# Single changes to a nanobody directed at an ACT domain-containing protein

The target is an ACT domain-containing protein from Streptosporangiales.

Target sequence: MLAGRLDVAARLERRARSVRGRPGVTVPPPRVMILADASRTATVIEVRAHDRPGLLWRVGQALGSCGLQVRAAQVDTLGAEAVDVFYVVDEEGLPLEDPAALAAVREEVLAALR

Starting nanobody, numbered sequentially rather than by an antibody scheme: QVQLQESGGGLVQAGGSLRLSCAVSGSSISSYTMGWYRQAPGKQREFVASIDSDGYTLYRDSVKGRFTISRDNAKNTVYLQMNSLKPEDTAVYYCNARLRNPDRPGAYKNYWGQGTQVTVSS

Predicted complex (target, then binder):
């Protein structure tokens, strides 16, 4: 059981309360998570960041610079925040399972989100 | 000059616990992804755990639930708490500091410590 899944519910609750009371908005920091075991055939990456034009392109270019191919993306919005889920594979069509390589991909995507 | 110094290794019986520390000098670790790797005799160095600058952690599957990586940026130190140790955890453990080059995507600087021996007896 991942403790981070329970913490996600608490984070969503905090965001909902913040949005209700605040006409001025502080941009939340971007988050990138590797969703382990979410797919047998792809590596699944969840991105949460301020919803703005070009976000999908920025993430796609970062993933490409790591040698990854995007097989699918699920695009959604929660308040002012984009919640996008990317299904990626390496050049051989396989999921990326090396944790050191996953850490590097996460760093590249975060850097693209500024 | 970034330097990493591991400590806390030793001999422990199976089921026991150890806490490794990695003290870093020459740079603040606040912007680094910190990690632990290990190498048993005759084997390649393998990833154990990492923690990035925002606290996101990744673990090798065989240590999940038993090992916990943490960082204390104020003390410029990274820890690996190792519980429920098994003989297959026997290895030299190395601390790693990794810094992304902001001007060159995909380019990284890596710094390594000298390692600390962990031996788990049955």
């Amino acid at each position: 059981m991942l403790a981070g899944r329970l913490d996600v519910a608490a984070r969503l609750e905090r965001r909902a309360r913040s949005v209700r009371g605040r006409p001025g908005v502080t941009v939340p920091p971007p988050r990138v998570m590797i969703l382990a075991d979410a797919s047998r055939t792809a590596t699944v990456i969840e991105v949460r960041a301020h919803d703005r034009p070009g976000l999908l392109w920025r993430v796609g270019q970062a993933l490409g610079s790591c040698g990854l191919q995007v097989r699918a993306a699920q695009v959604d919005t929660l308040g002012a925040e984009a919640v996008d889920v990317f299904y990626v594979v390496d050049e051989e069509g396989l999921p990326l399972e090396d944790p050191a390589a996953l850490a590097a991909v996460r760093e590249e995507v975060l850097a693209a989100l500024r | 000059q970034v330097q990493l110094q591991e400590s806390g290794g030793g001999l422990v019986q199976a089921g026991g616990s150890l806490r490794l520390s990695c003290a870093v000098s020459g740079s603040s670790i606040s912007s680094y992804t910190m990690g632990w790797y290990r190498q048993a005799p005759g084997k390649q160095r393998e990833f154990v755990a990492s923690i990035d600058s925002d606290g996101y952690t990744l673990y090798r599957d065989s240590v999940k639930g038993r090992f916990t990586i943490s960082r204390d940026n104020a003390k410029n130190t990274v820890y690996l708490q190792m519980n429920s140790l098994k003989p297959e955890d026997t290895a030299v453990y190395y601390c790693n500091a990794r810094l992304r080059n902001p001007d060159r995507p995909g380019a990284y600087k890596n710094y390594w410590g000298q390692g600390t021996q962990v031996t788990v007896s049955s």

Every structure and outcome described here reflects a computational prediction of the interface, not a laboratory measurement.

## Round 1: Tyr108Asn

Predicted affinity following Tyr108Asn, in the binder's CDR3, turns out lower than that of the starting design, the initial baseline. The tyrosine donates a hydrogen bond to target Glu108, whereas the variant cannot be placed reliably. Asparagine also forms hydrogen bonds, so polarity alone appears insufficient here.

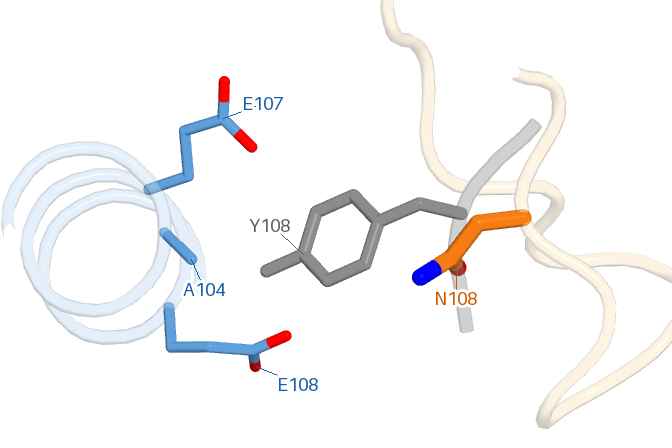
Tyr108Asn overlaid on the earlier pose near target Ala104, Glu107 and Glu108, with the old side chain gray, the new one orange and target residues blue. Here and below, any dashes link polar atoms that lie close in one sampled model; the discussion ignores those that don't recur across predictions.

## Round 2: Tyr108Gly

Relative to the baseline, Tyr108Gly is predicted to make the nanobody a poorer binder. Glycine removes the side chain that reaches target Glu108, and the binding geometry is again uncertain. Both replacements discard a large ring, whose bulk may be what matters.

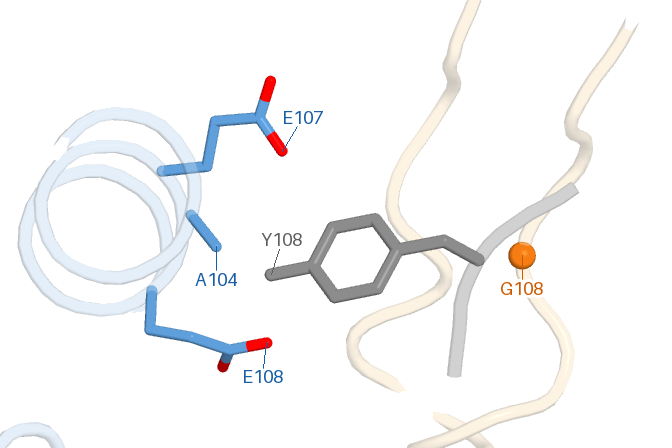
Tyr108Gly overlaid on the earlier pose, beside target Ala104, Glu107 and Glu108.

## Round 3: Thr33Ile

The Thr33Ile variant, altered in CDR1, looks in the prediction like a better binder than the baseline. Threonine hydrogen-bonds to target Glu107; isoleucine instead rests against that residue and Ala103, a helical surface that plausibly suits a branched hydrocarbon.

Binder Ser53 now hydrogen-bonds to Glu107, although binder Asp52 comes close to the same negative charge. Binder Arg98 exchanges packing on target Ala104 for a hydrogen bond to the Ala100 backbone. This variant becomes the baseline.

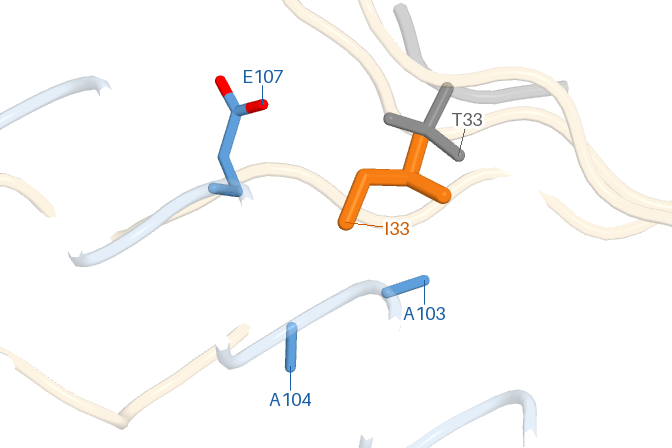
Thr33Ile with target Ala103, Ala104 and Glu107.

## Round 4: Ile33Asn

The computed affinity conferred by Ile33Asn trails that of the baseline by a wide margin. Isoleucine's packing against target Ala103 and Glu107 gives way to an unreliable complex. An amide probably covers this surface poorly, and it lacks the branching next to the backbone that threonine and isoleucine share.

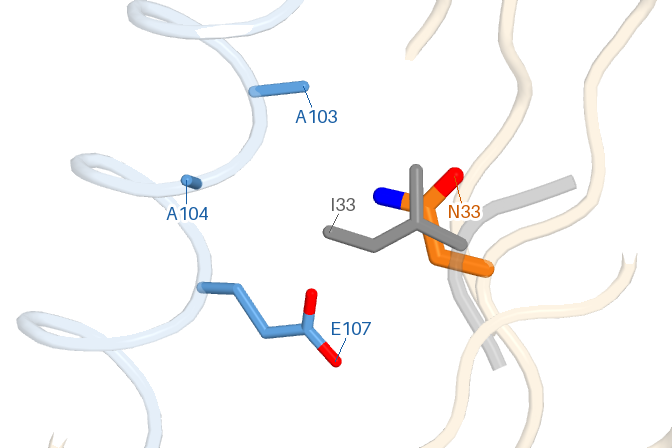
Ile33Asn beside target Ala103, Ala104 and Glu107.

## Round 5: Pro105Glu

The modelled interaction made by the Pro105Glu variant loses much strength against the baseline. This CDR3 proline only grazes target Ser65 and Glu108, yet no dependable pose emerges without it. Glutamate may be repelled by Glu108, or the loop may need proline's rigidity.

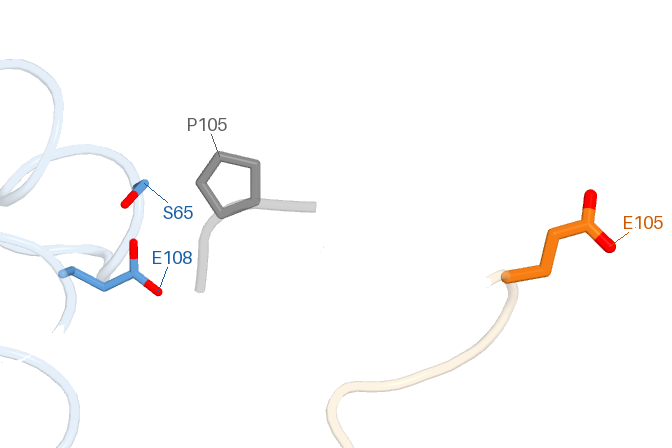
Pro105Glu overlaid on the earlier pose, near target Ser65 and Glu108.

## Round 6: Leu58Phe

Predicted affinity following Leu58Phe, in CDR2, turns out much higher. Leucine contacts target Leu102 and Ala103; phenylalanine retains both and extends to Ile34, Pro99 and Arg106. The broader ring appears to fill a largely nonpolar patch between the target's strand and helix. Nearby, binder Asp52 gains packing against Ala103, and the backbone of binder Ser53 hydrogen-bonds to target Glu107. Phe58 joins Ile33 in the baseline.

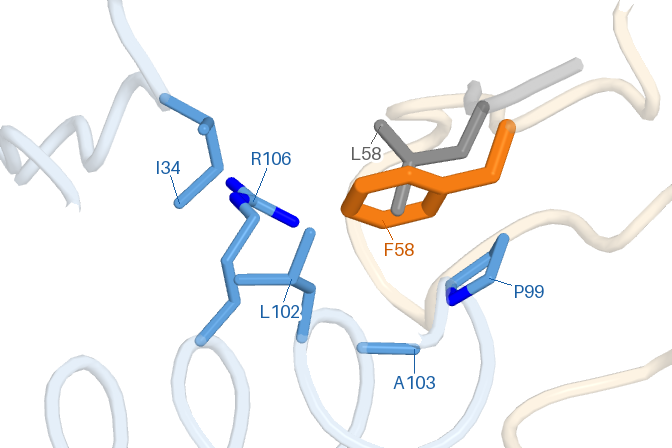
Leu58Phe among target Ile34, Pro99, Leu102, Ala103 and Arg106.

## Round 7: Asp52Phe

Relative to the baseline, Asp52Phe in CDR2 is expected to make the nanobody a far poorer binder. Phenylalanine touches target Ala103 and Arg106 but forfeits aspartate's salt bridge to the latter. Binder Ile33 also loses Ala103, and Ser53 loses its hydrogen bonds to target Glu107. These losses seem to outweigh any relief from removing a negative charge beside Glu107.

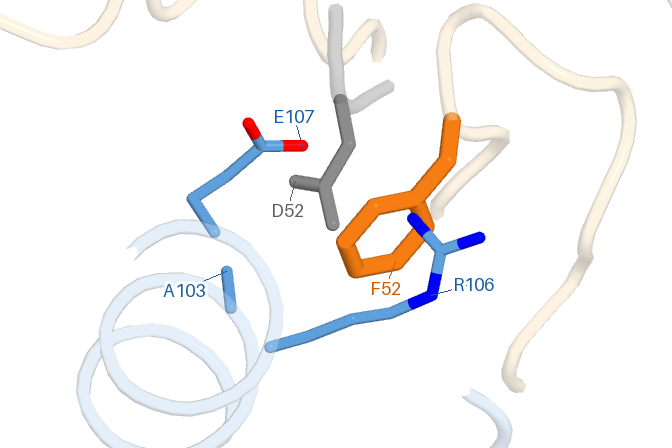
Asp52Phe with target Ala103, Arg106 and Glu107.

## Round 8: Ala107Ser

The Ala107Ser variant looks, computationally, like neither a better nor a worse binder than the baseline. This CDR3 alanine has no consistent contact with the target, and serine merely brushes target Glu108. The added hydroxyl apparently finds little to do, and alanine is retained.

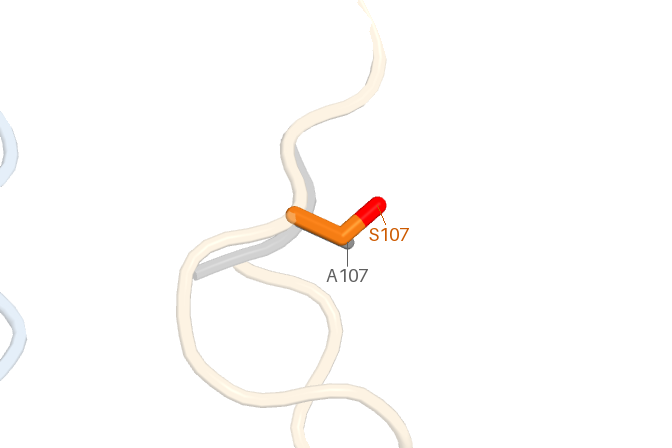
Ala107Ser, with no target residue near enough to be drawn.

## Round 9: Ile33Tyr

The predicted affinity conferred by Ile33Tyr falls far short of the baseline's. Where isoleucine fits against target Ala103 and Glu107, tyrosine yields no trustworthy arrangement. The ring is probably too large, which together with the asparagine result suggests a preference for a compact, branched, nonpolar residue.

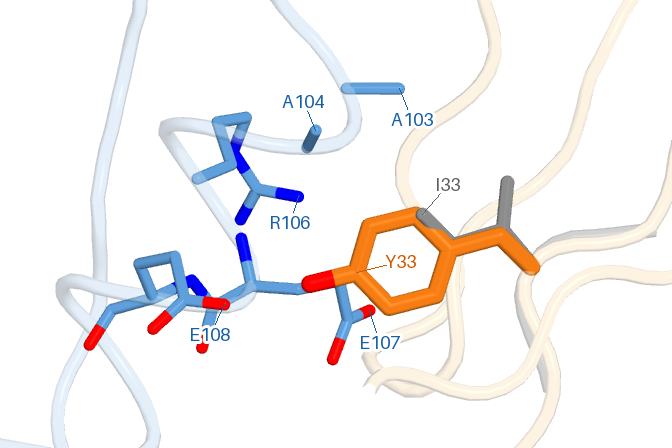
Ile33Tyr overlaid on the earlier pose, near target Ala103, Ala104, Arg106, Glu107 and Glu108.

## Round 10: Gly106Arg

The modelled interaction made by the Gly106Arg variant keeps roughly the strength of the baseline. The CDR3 backbone still hydrogen-bonds to target Glu108, and the new side chain lies against that residue and Ser65. Binder Phe47 and Arg100 gain contact with target Ala100 and Glu107, respectively. However, binder Ile33 and Asp52 lose target Ala103, and Ser53 loses its backbone bond to Glu107. Gains and losses may cancel, and glycine stays.

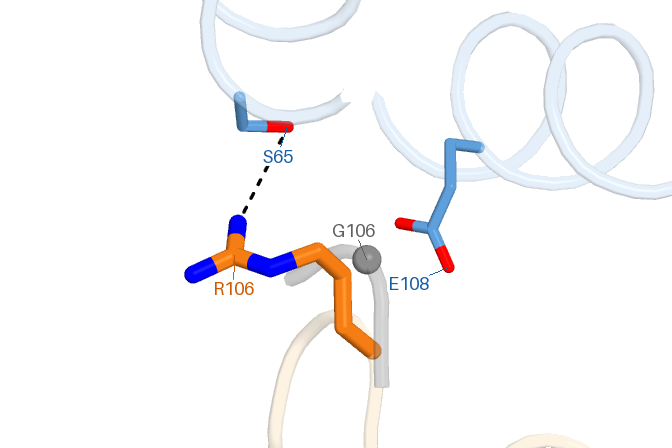
Gly106Arg beside target Ser65 and Glu108.

## Round 11: Tyr56Phe

Computed affinity following Tyr56Phe, in CDR2, turns out lower. Both rings pack against target Met33 and Arg106, but only tyrosine hydrogen-bonds to the backbone of target Ile34. With the other contacts preserved, the hydroxyl's link to this strand is the likely source of the difference.

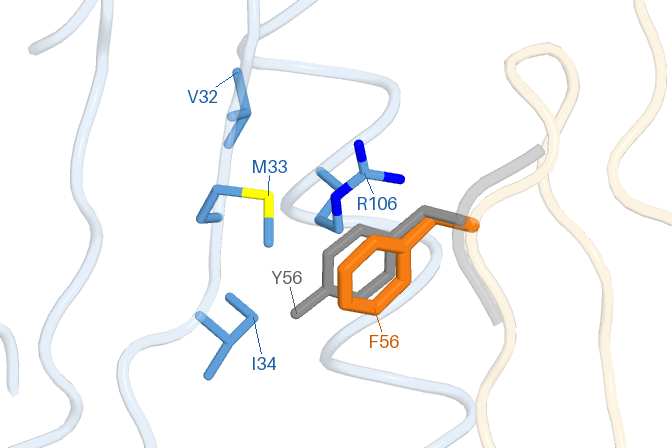
Tyr56Phe with target Val32, Met33, Ile34 and Arg106.

## Round 12: Asp54Tyr

Relative to the baseline, Asp54Tyr in CDR2 is predicted to weaken binding. Tyrosine preserves contact with target Leu110 but cannot replace the salt bridge to Arg106. Binder Arg100 gains packing against target Glu107, while Ser53 loses its hydrogen bonds there and Asp52 loses target Ala103. As at binder position 52, charge pairing seems more useful than aromatic bulk.

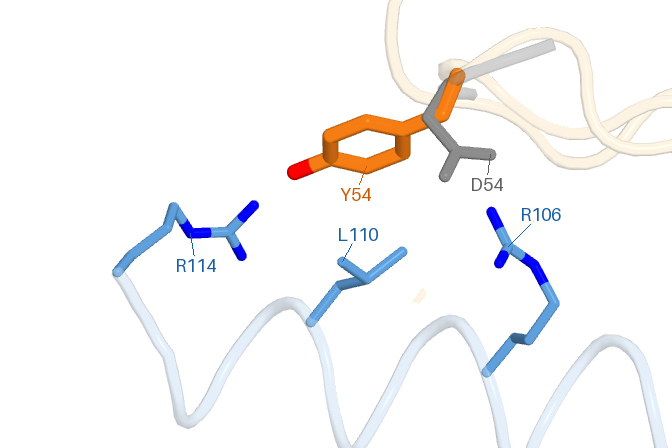
Asp54Tyr near target Arg106, Leu110 and Arg114.

## Round 13: Tyr56Leu

The Tyr56Leu variant looks in the prediction like a much worse binder than the baseline, and its placement is uncertain. Leucine lacks both the hydroxyl that bonds to target Ile34 and the flat ring that meets Met33 and Arg106. The steeper decline than with phenylalanine suggests that the ring contributes in its own right.

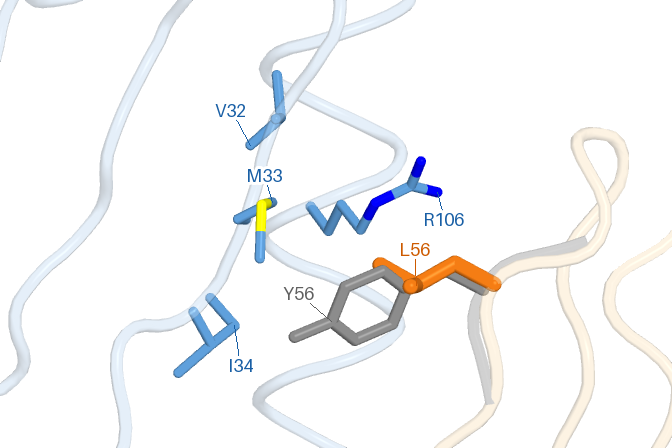
Tyr56Leu beside target Val32, Met33, Ile34 and Arg106.

## Round 14: Arg98Leu

The expected affinity conferred by Arg98Leu, in CDR3, trails that of the baseline considerably. Arginine packs against target Ala100 and hydrogen-bonds to its backbone; leucine, shorter and without a side-chain donor, makes no lasting contact. Binder Asp52, Ser53 and Asp54 also lose contacts with target Ala103, Glu107 and Leu110, respectively, so the arginine may help seat CDR2 along the helix.

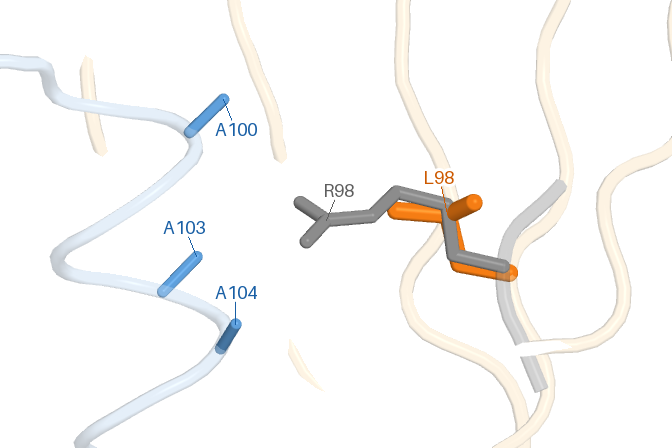
Arg98Leu near target Ala100, Ala103 and Ala104.

## Round 15: Tyr108Phe

The predicted interaction made by the Tyr108Phe variant gains strength over the baseline. In the current baseline, tyrosine touches target Ala104 and hydrogen-bonds to its backbone and to Glu108. Phenylalanine gives up these bonds and packs against Ala104, Glu107 and Glu108. Read alongside the asparagine and glycine variants, this suggests that the ring is the useful feature, and that it settles better without a hydroxyl. Phe108 enters the baseline.

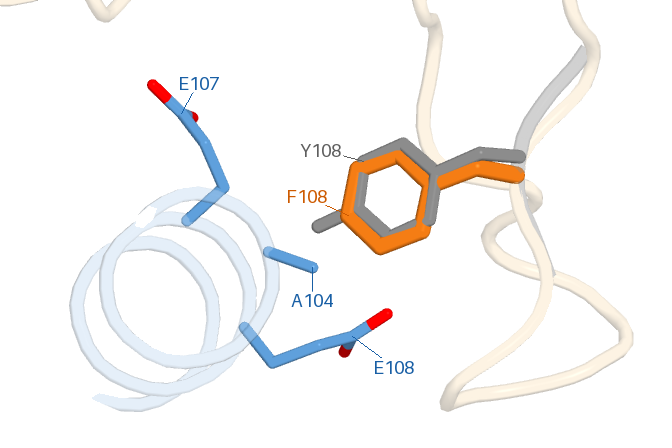
Tyr108Phe against target Ala104, Glu107 and Glu108.

## Round 16: Tyr56His

Predicted affinity following Tyr56His turns out much lower. The binder adopts a different pose, in which histidine has no stable contact with the target. Its smaller, more polar ring probably cannot both cover target Met33 and Arg106 and reach the Ile34 backbone, as tyrosine does.

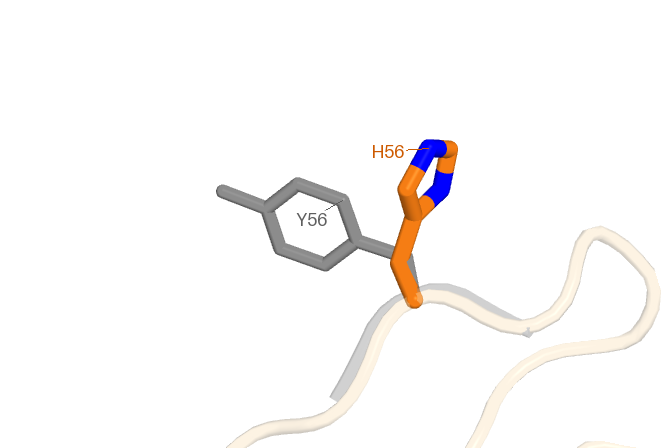
Tyr56His with the previous binder overlaid on the new pose, and no target residue near enough to be drawn.

## Round 17: Arg100Phe

Relative to the baseline, Arg100Phe in CDR3 is modelled as making a poorer binder. Arginine forms a salt bridge with target Glu108 and packs against it and Ala111. Phenylalanine instead meets target Cys66, Ala101, Ala104 and Val105 in an altered pose. These nonpolar contacts apparently fail to compensate for the lost charge pair, although the rearrangement makes the cause hard to isolate.

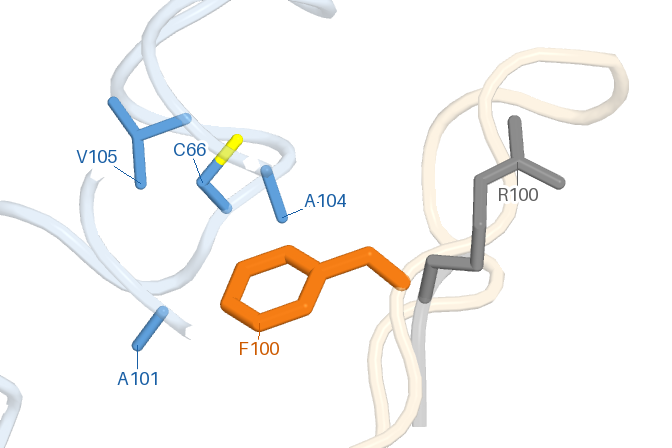
Arg100Phe with the previous binder overlaid on the new pose, near target Cys66, Ala101, Ala104 and Val105.

## The resulting design

The best design overall combines Thr33Ile, Leu58Phe and Tyr108Phe. It is predicted to bind far better than the starting nanobody, with a confidently modelled interface.

Final sequence: QVQLQESGGGLVQAGGSLRLSCAVSGSSISSYIMGWYRQAPGKQREFVASIDSDGYTFYRDSVKGRFTISRDNAKNTVYLQMNSLKPEDTAVYYCNARLRNPDRPGAFKNYWGQGTQVTVSS

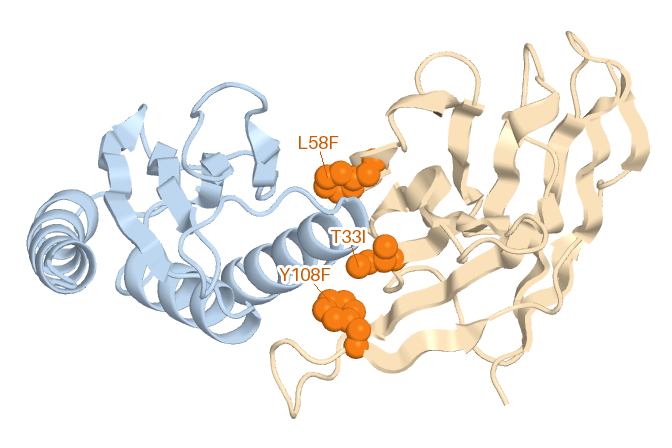
The complete final complex, with the target pale blue, the binder pale orange and side chains that differ from the start as orange spheres.

## What this target asks of a binder

The predictions favor nonpolar side chains of matched size along the target's helical face from Pro99 to Ala111. Binder position 58 suits phenylalanine, which bridges to the strand at target Ile34 and gives the only large gain. Position 33 suits a compact, branched isoleucine over target Ala103 and Glu107, and position 108 a phenylalanine across target Ala104, Glu107 and Glu108.

They also favor keeping particular polar anchors. Binder Asp52 and Asp54 pair with target Arg106, binder Arg100 pairs with target Glu108, and binder Arg98 reaches the backbone of target Ala100. Position 56 appears to need tyrosine, with its ring against target Met33 and Arg106 and its hydroxyl at the Ile34 backbone.

The changes to avoid, by these predictions, are hydrophobic replacements for the charged anchors, phenylalanine, leucine or histidine at binder position 56, asparagine or tyrosine at 33, small residues at 108, and glutamate in place of Pro105. Binder positions 106 and 107 tolerate the replacements tried, with no predicted benefit.